The starting design was a 93-residue minibinder that sat with its first and third helices against D,D-heptose 1,7-bisphosphate phosphatase from a Saprospiraceae bacterium.

Target sequence: MSQSLEIPDIDKSWTIFLDRDGVINERIMGHYITKVEDFKFLPGVIDAIGIFNKLFYKTIIVTNQAGVGKRLMSQKDLDDIHNHLESELKLNGAFVDKIYACTDLPSKASNHRKPNPYMGIRASHDMPGIELKKSIMVGDTKSDMQFGRRLGALTVLIEHGLEEQAEIEYSLIDYRFSSLFAFASSL

Starting design: LNLSPEEKKELAKELRDMFHLHLFTVWNILNAGEAENPEKKIAEAYAEMSILAKGLKKVATEEDFKEARSFGLHAAKNNEEFYREVKKIFEEA

Computed backbone of the complex, before any changes:
Amino acid sequence: MSQSLEIPDIDKSWTIFLDRDGVINERIMGHYITKVEDFKFLPGVIDAIGIFNKLFYKTIIVTNQAGVGKRLMSQKDLDDIHNHLESELKLNGAFVDKIYACTDLPSKASNHRKPNPYMGIRASHDMPGIELKKSIMVGDTKSDMQFGRRLGALTVLIEHGLEEQAEIEYSLIDYRFSSLFAFASSL
Amino acid sequence: LNLSPEEKKELAKELRDMFHLHLFTVWNILNAGEAENPEKKIAEAYAEMSILAKGLKKVATEEDFKEARSFGLHAAKNNEEFYREVKKIFEEA
């Protein structure tokens, strides 16, 4: 019997927040994903999301997409990518309840990009029943871990063996997994 | 100064985004303990929010102002003092 993840009191009242790049889809290092043909699901992600759909109240994507603010892609380009993402999930019996994207330049002082808790708080305002202290944030960057901490969520780091990940303060990370599917399999 | 409808909409967005900046300064202090001298930073954030809410009242539509209030109170709902201060800010705007 494999040992389950020790998150006490997880049940259907809990919500999961997912980063997109490096958690759901492959990153293109040094570049934004700007076209549908560049979007590739990481192995096992669709199955993992299907598991989350059965286990959690809501499954939500929160993503920083500064490529729009930098004019490296249009809002329509981003919409096309997210429509593709949702269509591929649906074809396989999975779904996300909502995608929140911050498209502002990182240099804008008043932007809503992670680690700003805006997207999580907005989700709880838009979807009654989300309790932020009963939530999980899954990401692959320091800003994702800080975002989860600011929400009062449990934090899960998806490890890629990158130097910048090794520099993330241990106190920011509750759990570590090699993939979203590895995390989903542990629940 | 006479602003076009488009200029009012953009200014309202900017004021709202700045209001959120200060709202989340308070949020982060209360929920994640992220501050040196938290009492001073919270007081400064409330002062800025008060000014911004008054500006927002002048240029936002009634519907958008009500939405800003609803969101601010929602963000503050789990801390009694925070909730009271946000409510006061919007009442005085």

In the middle of the interface, binder residues F24, W27 and F71 covered a largely nonpolar patch formed by target residues P117, Y118 and I121. Around it, the binder's D17, E34 and E67 made salt bridges with K108, R150 and R122, respectively, while its H20, S70 and H74 supplied hydrogen bonds. Throughout, residues numbered above 100 are the target's, and the rest are the binder's.

All structures and binding outcomes here were predicted by computer, not measured. Each variant was made from, and compared with, the best design up to that point, called the parent sequence.

The first variant, D17→S/F24→M/E67→L, replaced the acids paired with K108 and R122 and the ring lying against P117, Y118 and I121. Its affinity was estimated to be far lower than the parent's. M24 still covered the patch, but both salt bridges disappeared, along with the hydrogen bond from H20 to H112. These polar losses may explain the drop, although the methionine could have contributed.

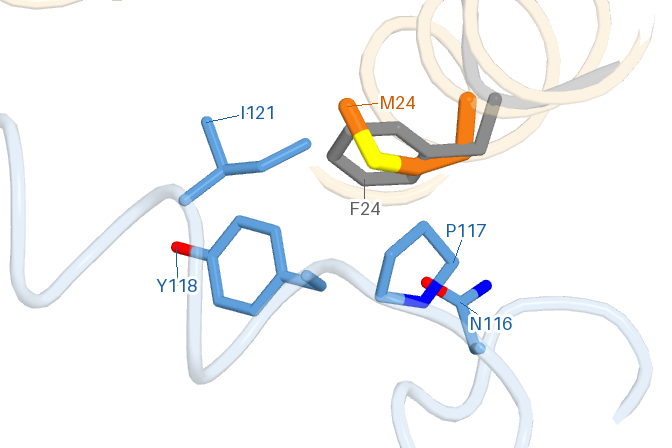
F24→M beside target N116, P117, Y118 and I121, with the old side chain gray, the new one orange and target residues blue. The close-ups each come from a single predicted structure, whose polar contacts are dashed; the description keeps to bonds found in a majority of the models.

F24→M/A32→L/F71→Q changed the same ring, an alanine touching R150, and the phenylalanine set among Y118, I121, R122 and H125. This variant was predicted to bind much more loosely. It could not be placed reliably on the target, so its contacts were unknown. A polar amide would plausibly be a poor replacement for an aromatic ring in the middle of an interface.

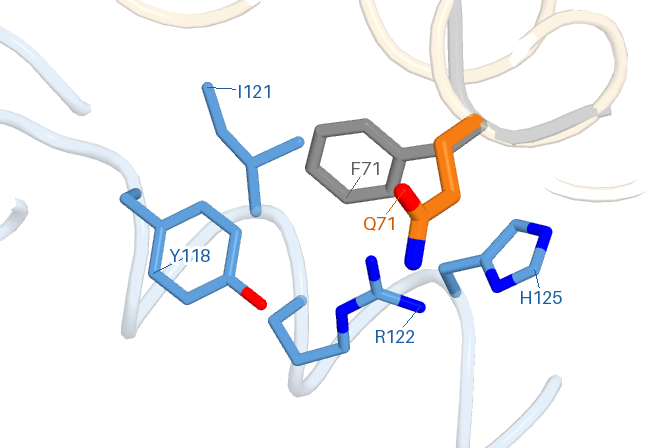
F71→Q, overlaid on the parent's pose, with target Y118, I121, R122 and H125.

K13→L/F71→A removed a lysine near the like-charged K108 and cut the ring facing Y118, I121, R122 and H125 back to a methyl group. With these substitutions, the target was expected to be held far more weakly. No dependable binding arrangement emerged. Any relief from charge repulsion was probably outweighed by the space left empty at position 71.

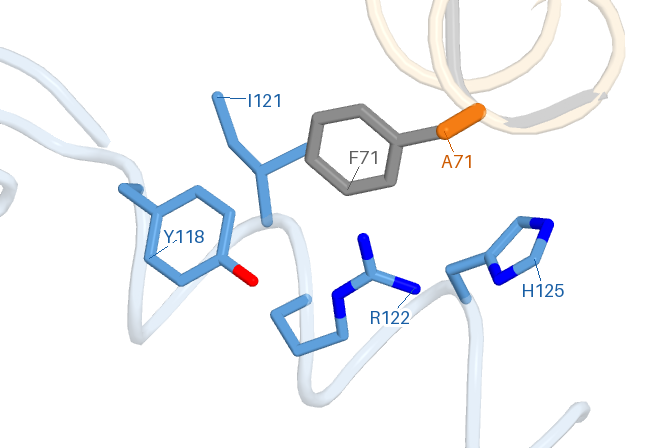
F71→A, superimposed on the parent's pose, among target Y118, I121, R122 and H125.

Next came W27→Y/N28→Q/H74→T. W27 had touched P117, I121 and L132 and hydrogen-bonded to the R150 backbone, N28 had rested against R150, and H74 had hydrogen-bonded to S124 and the H125 backbone. Modelled engagement with the target was impaired. Y27 kept P117 and I121 and bonded to the L151 backbone, and Q28 bonded to R150. T74 stayed against S124 and H125 but made neither of the histidine's hydrogen bonds, a loss that may have outweighed the new contacts.

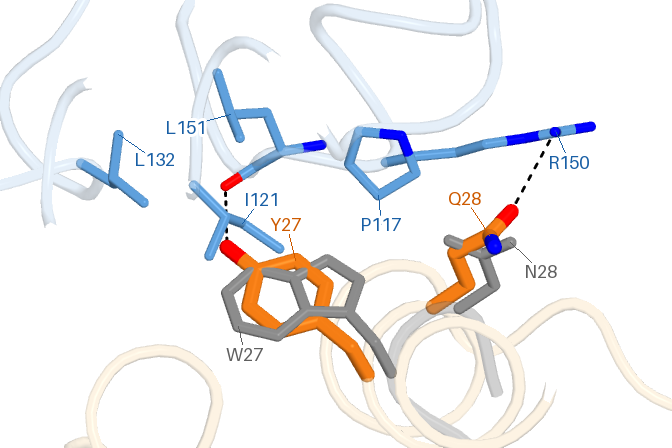
W27→Y and N28→Q with target P117, I121, L132, R150 and L151.

K13→Q/N31→R neutralized the lysine near K108 and put a positive charge where an asparagine had only grazed R150. The prediction flagged it as probably looser than the parent. Q13 made no lasting contact, while R31 hydrogen-bonded to the R150 backbone. Bringing one arginine near another may have cost more than that bond returned.

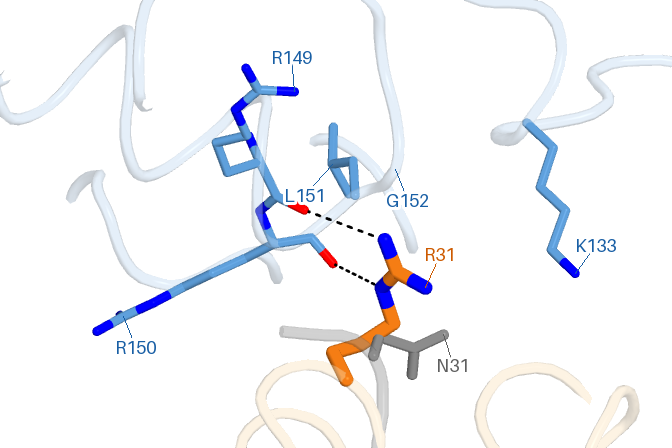
N31→R near target K133, R149, R150, L151 and G152.

D17→P/F71→M replaced the partner of K108 and the ring spanning Y118, I121, R122 and H125. Estimated affinity was lower than the parent's. M71 reached the same residues as the phenylalanine, whereas P17 touched S110 and gave up the salt bridge. The lost charge pair, proline's tendency to disturb a helix and methionine's flexibility were all possible causes.

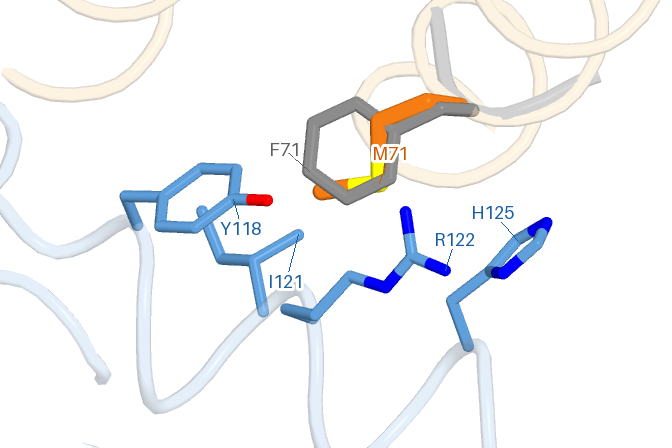
F71→M against target Y118, I121, R122 and H125.

N28→K/E67→Y altered the asparagine beside R150 and the glutamate paired with R122. This binder was computed to bind more loosely. Y67 found H125 and a hydrogen bond to D126 in place of its salt bridge. K28 brought positive charge close to R150, which lost its salt bridge with E34 and its backbone bond with W27. Both target arginines thus lost acidic partners, a likely source of the penalty.

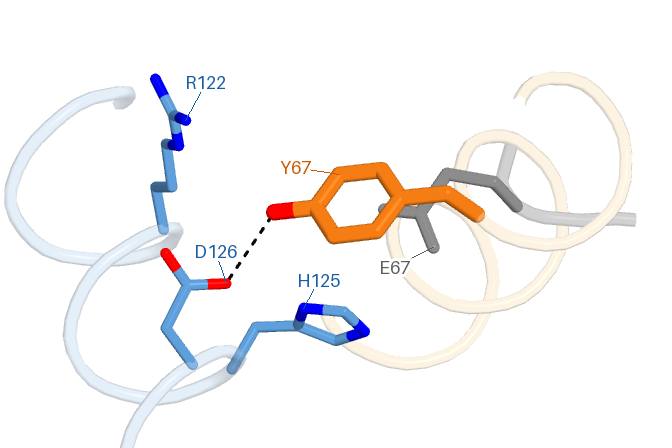
E67→Y with target R122, H125 and D126.

S70→Q/F71→D changed a serine hydrogen-bonded to H125 and the neighboring ring that lay across Y118 and I121. The predicted hold on the target was much weaker. The complex was too uncertain to read contacts from, but burying a carboxylate against nonpolar surface means stripping away its water, which made D71 the stronger suspect.

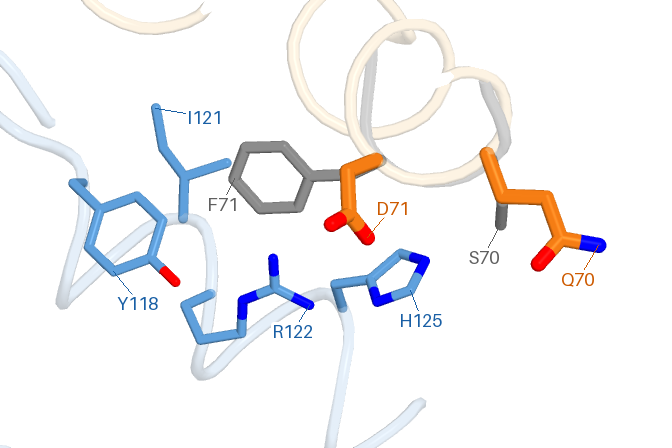
S70→Q and F71→D, overlaid on the parent's pose, with target Y118, I121, R122 and H125.

N28→V/A47→K, still made from the starting design, replaced the asparagine against R150 and a second-helix alanine that had no regular partner on the target. Engagement was predicted to be enhanced, and this variant became the parent sequence. V28 kept R150 and added P117, while K47 stayed out of contact. Valine probably extended the nonpolar contact onto the proline ring, though its effect was not separated from that of K47.

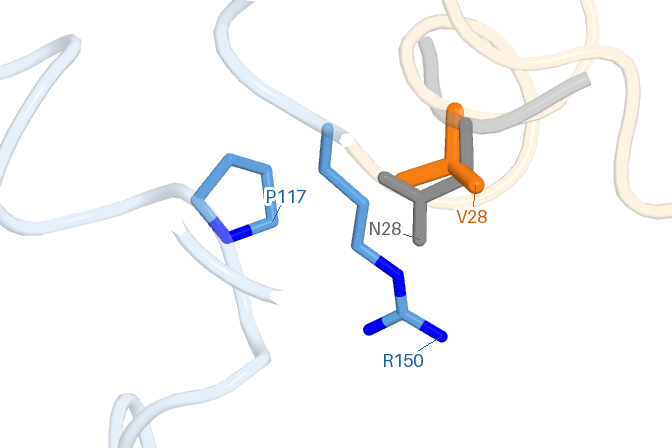
N28→V beside target P117 and R150.

K13→Y/E34→H exchanged the lysine near K108 and the loop glutamate that formed a salt bridge with R150. It was flagged in the modelling as probably looser than the new parent. Neither new side chain settled on the target, and A32 also lost touch with R150. This suggested that E34 helped tether the end of the first helix.

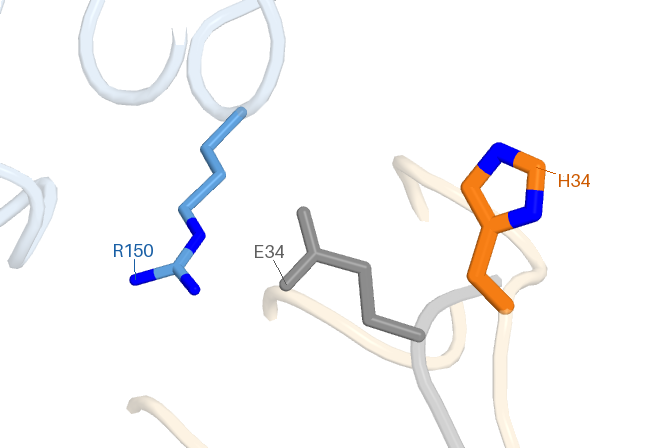
E34→H and target R150.

F71→M/A75→R changed the ring among Y118, I121, R122 and H125, together with an alanine that just brushed I121. Affinity was estimated to fall far below the parent's. No trustworthy placement was found. Since M71 had kept its contacts in an earlier variant, a bulky, charged arginine beside I121 seemed a likely additional burden.

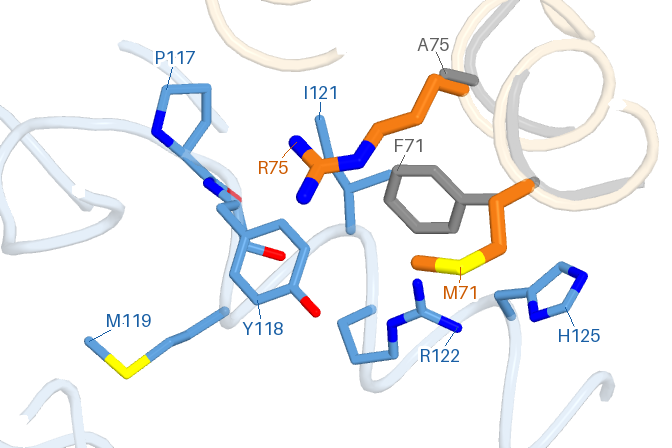
F71→M and A75→R, superimposed on the parent's pose, with target P117, Y118, M119, I121, R122 and H125.

W27→Y/K40→E/K77→S replaced the tryptophan then touching P117, I121 and L132, plus two lysines that lacked stable target contacts. The target was expected to be held more tightly, and all three substitutions entered the parent sequence. Y27 retained P117 and I121, L21 came to rest against S110, and E40 and S77 stayed off the target. These contacts did not clearly explain the gain. The smaller ring may have improved seating, or a more negative binder may have suited a site bearing K108, R122 and R150.

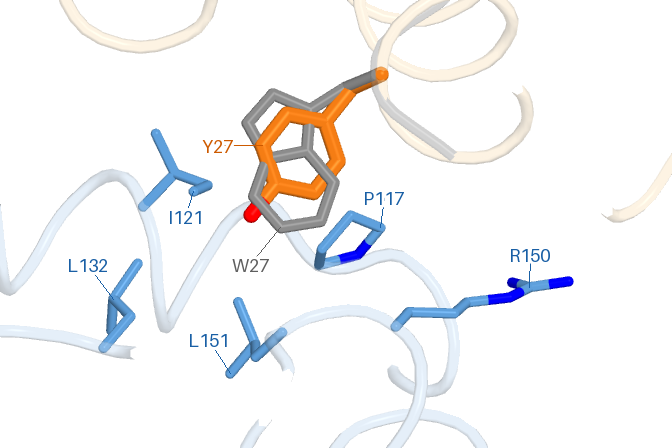
W27→Y with target P117, I121, L132, R150 and L151.

In M18→I/L21→D/E34→F, the outgoing methionine had skimmed S110, the leucine had leaned on it, and the glutamate had paired with R150. Computed engagement was severely impaired. I18 remained marginal and D21 gained a hydrogen bond to S110, but F34 did not engage the target, and H20 no longer nestled against H112. Losing the R150 salt bridge again probably mattered, perhaps compounded by the cost of partly burying an aspartate.

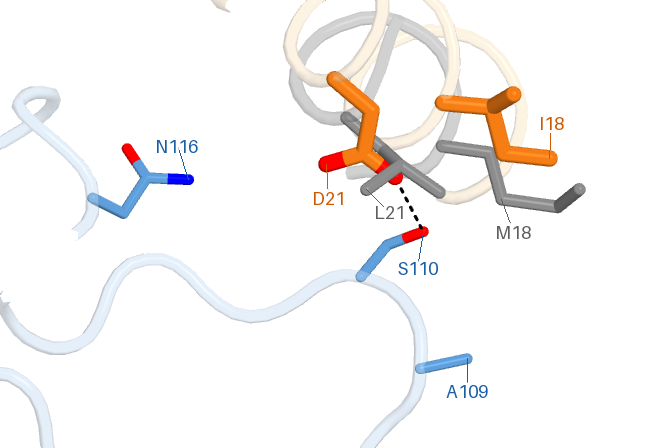
L21→D and M18→I near target A109, S110 and N116.

L21→K/V28→N changed the leucine against S110 and returned the valine touching P117 and R150 to asparagine. The prediction marked it as probably looser than the parent. K21 reached A109 and S110, and Y27 gained a bond to the R150 backbone, but position 28 lost P117. That fitted the idea that valine's nonpolar contact was useful, although the added positive charge could also have hurt.

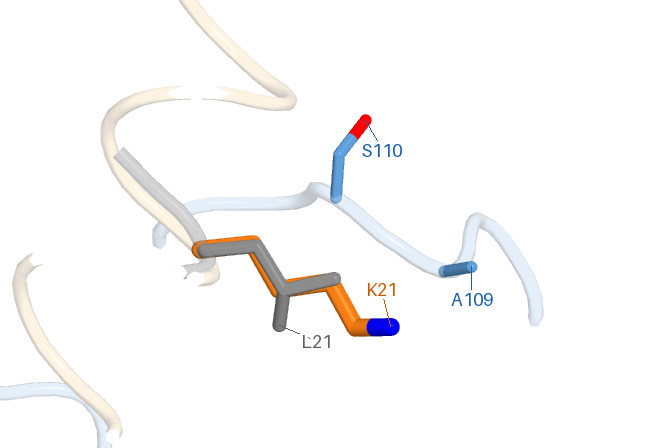
L21→K beside target A109 and S110.

E67→Q/H74→F removed the charge facing R122 and the histidine bonded to S124 and the H125 backbone. The affinity estimate came out below the parent's. Q67 lost hold of the target, and L21 slipped from S110. F74 lay against I121, S124 and H125 without hydrogen bonds, so extra nonpolar contact apparently could not make up for the polar interactions removed.

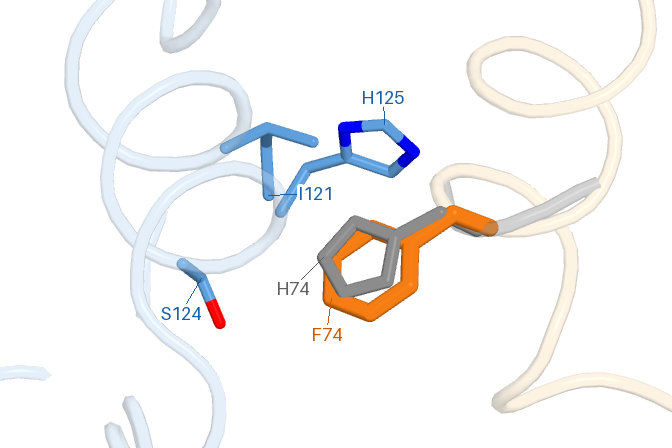
H74→F with target I121, S124 and H125.

E14→Q/F24→L/V28→T altered a glutamate at the fringe of K108, the ring covering N116, P117, Y118 and I121, and the valine against P117 and R150. The variant was predicted to bind more loosely. Q14 had no persistent partner, L24 lost N116, T28 lost P117, and L21 left S110. A smaller side chain at 24 and a more polar one at 28 probably thinned the packing around the proline.

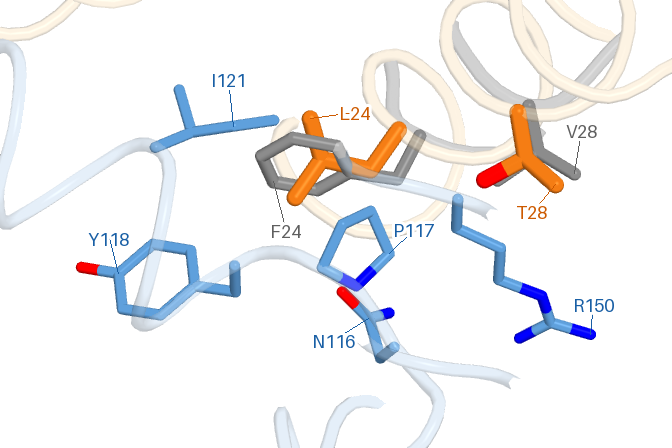
F24→L and V28→T with target N116, P117, Y118, I121 and R150.

Y27→M/E34→A/S70→T replaced the ring on P117 and I121, the acid paired with R150, and the serine bonded to H125. With these changes, the expected hold on the target was far weaker. No binding geometry could be assigned with confidence. Disturbing the central patch and its polar surroundings together may have removed too much support, but no single substitution could be blamed.

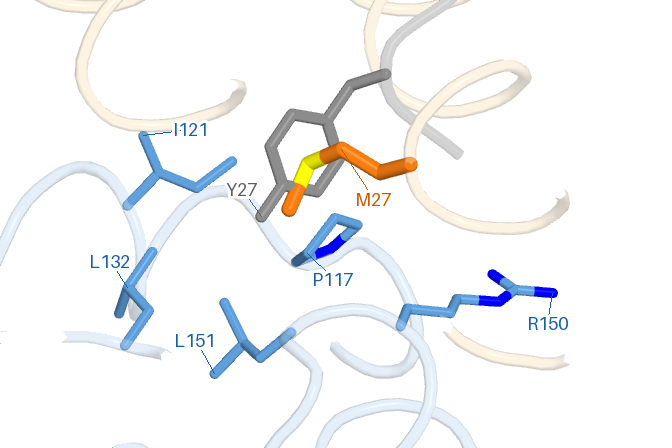
Y27→M, overlaid on the parent's pose, with target P117, I121, L132, R150 and L151.

The best design overall carried W27→Y/N28→V/K40→E/A47→K/K77→S. It was predicted to bind far better than the starting design, and its interface was modelled with confidence.

Final design: LNLSPEEKKELAKELRDMFHLHLFTVYVILNAGEAENPEEKIAEAYKEMSILAKGLKKVATEEDFKEARSFGLHAASNNEEFYREVKKIFEEA

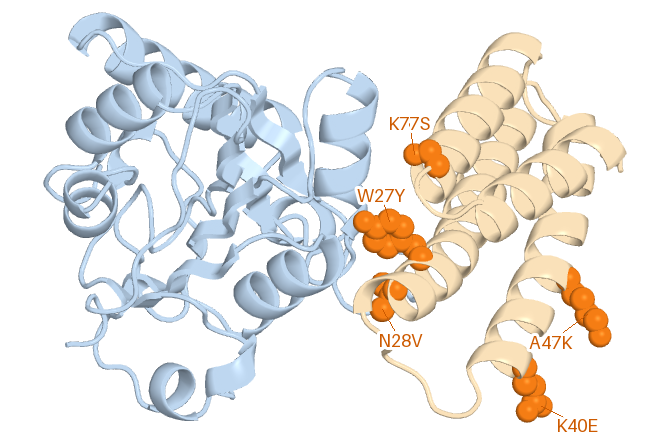
The whole final complex, with the target pale blue, the binder pale orange and side chains that differ from the start as orange spheres.

Taken together, the predictions favored a binder that covered the target's P117, Y118 and I121 with aromatic and nonpolar side chains: phenylalanine at 24 and 71, an aromatic ring at 27 (tyrosine in the best design), and a compact valine at 28. Around that center they favored acids at 17, 34 and 67 to meet K108, R150 and R122. The best design also kept H20 bonded to H112, S70 to H125, and H74 to S124 and the H125 backbone, with L21 resting on S110.

The changes to avoid, by the same predictions, were a small, polar or charged residue at 71, new positive charge at 28, 31 or 75, and the exchange of salt bridges or histidine hydrogen bonds for hydrophobic bulk. Because every variant combined substitutions, these preferences remained inferences about individual positions. Several variants gained a hydrogen bond and still fared worse in the modelling, which favored extending the nonpolar center while leaving its polar partners in place.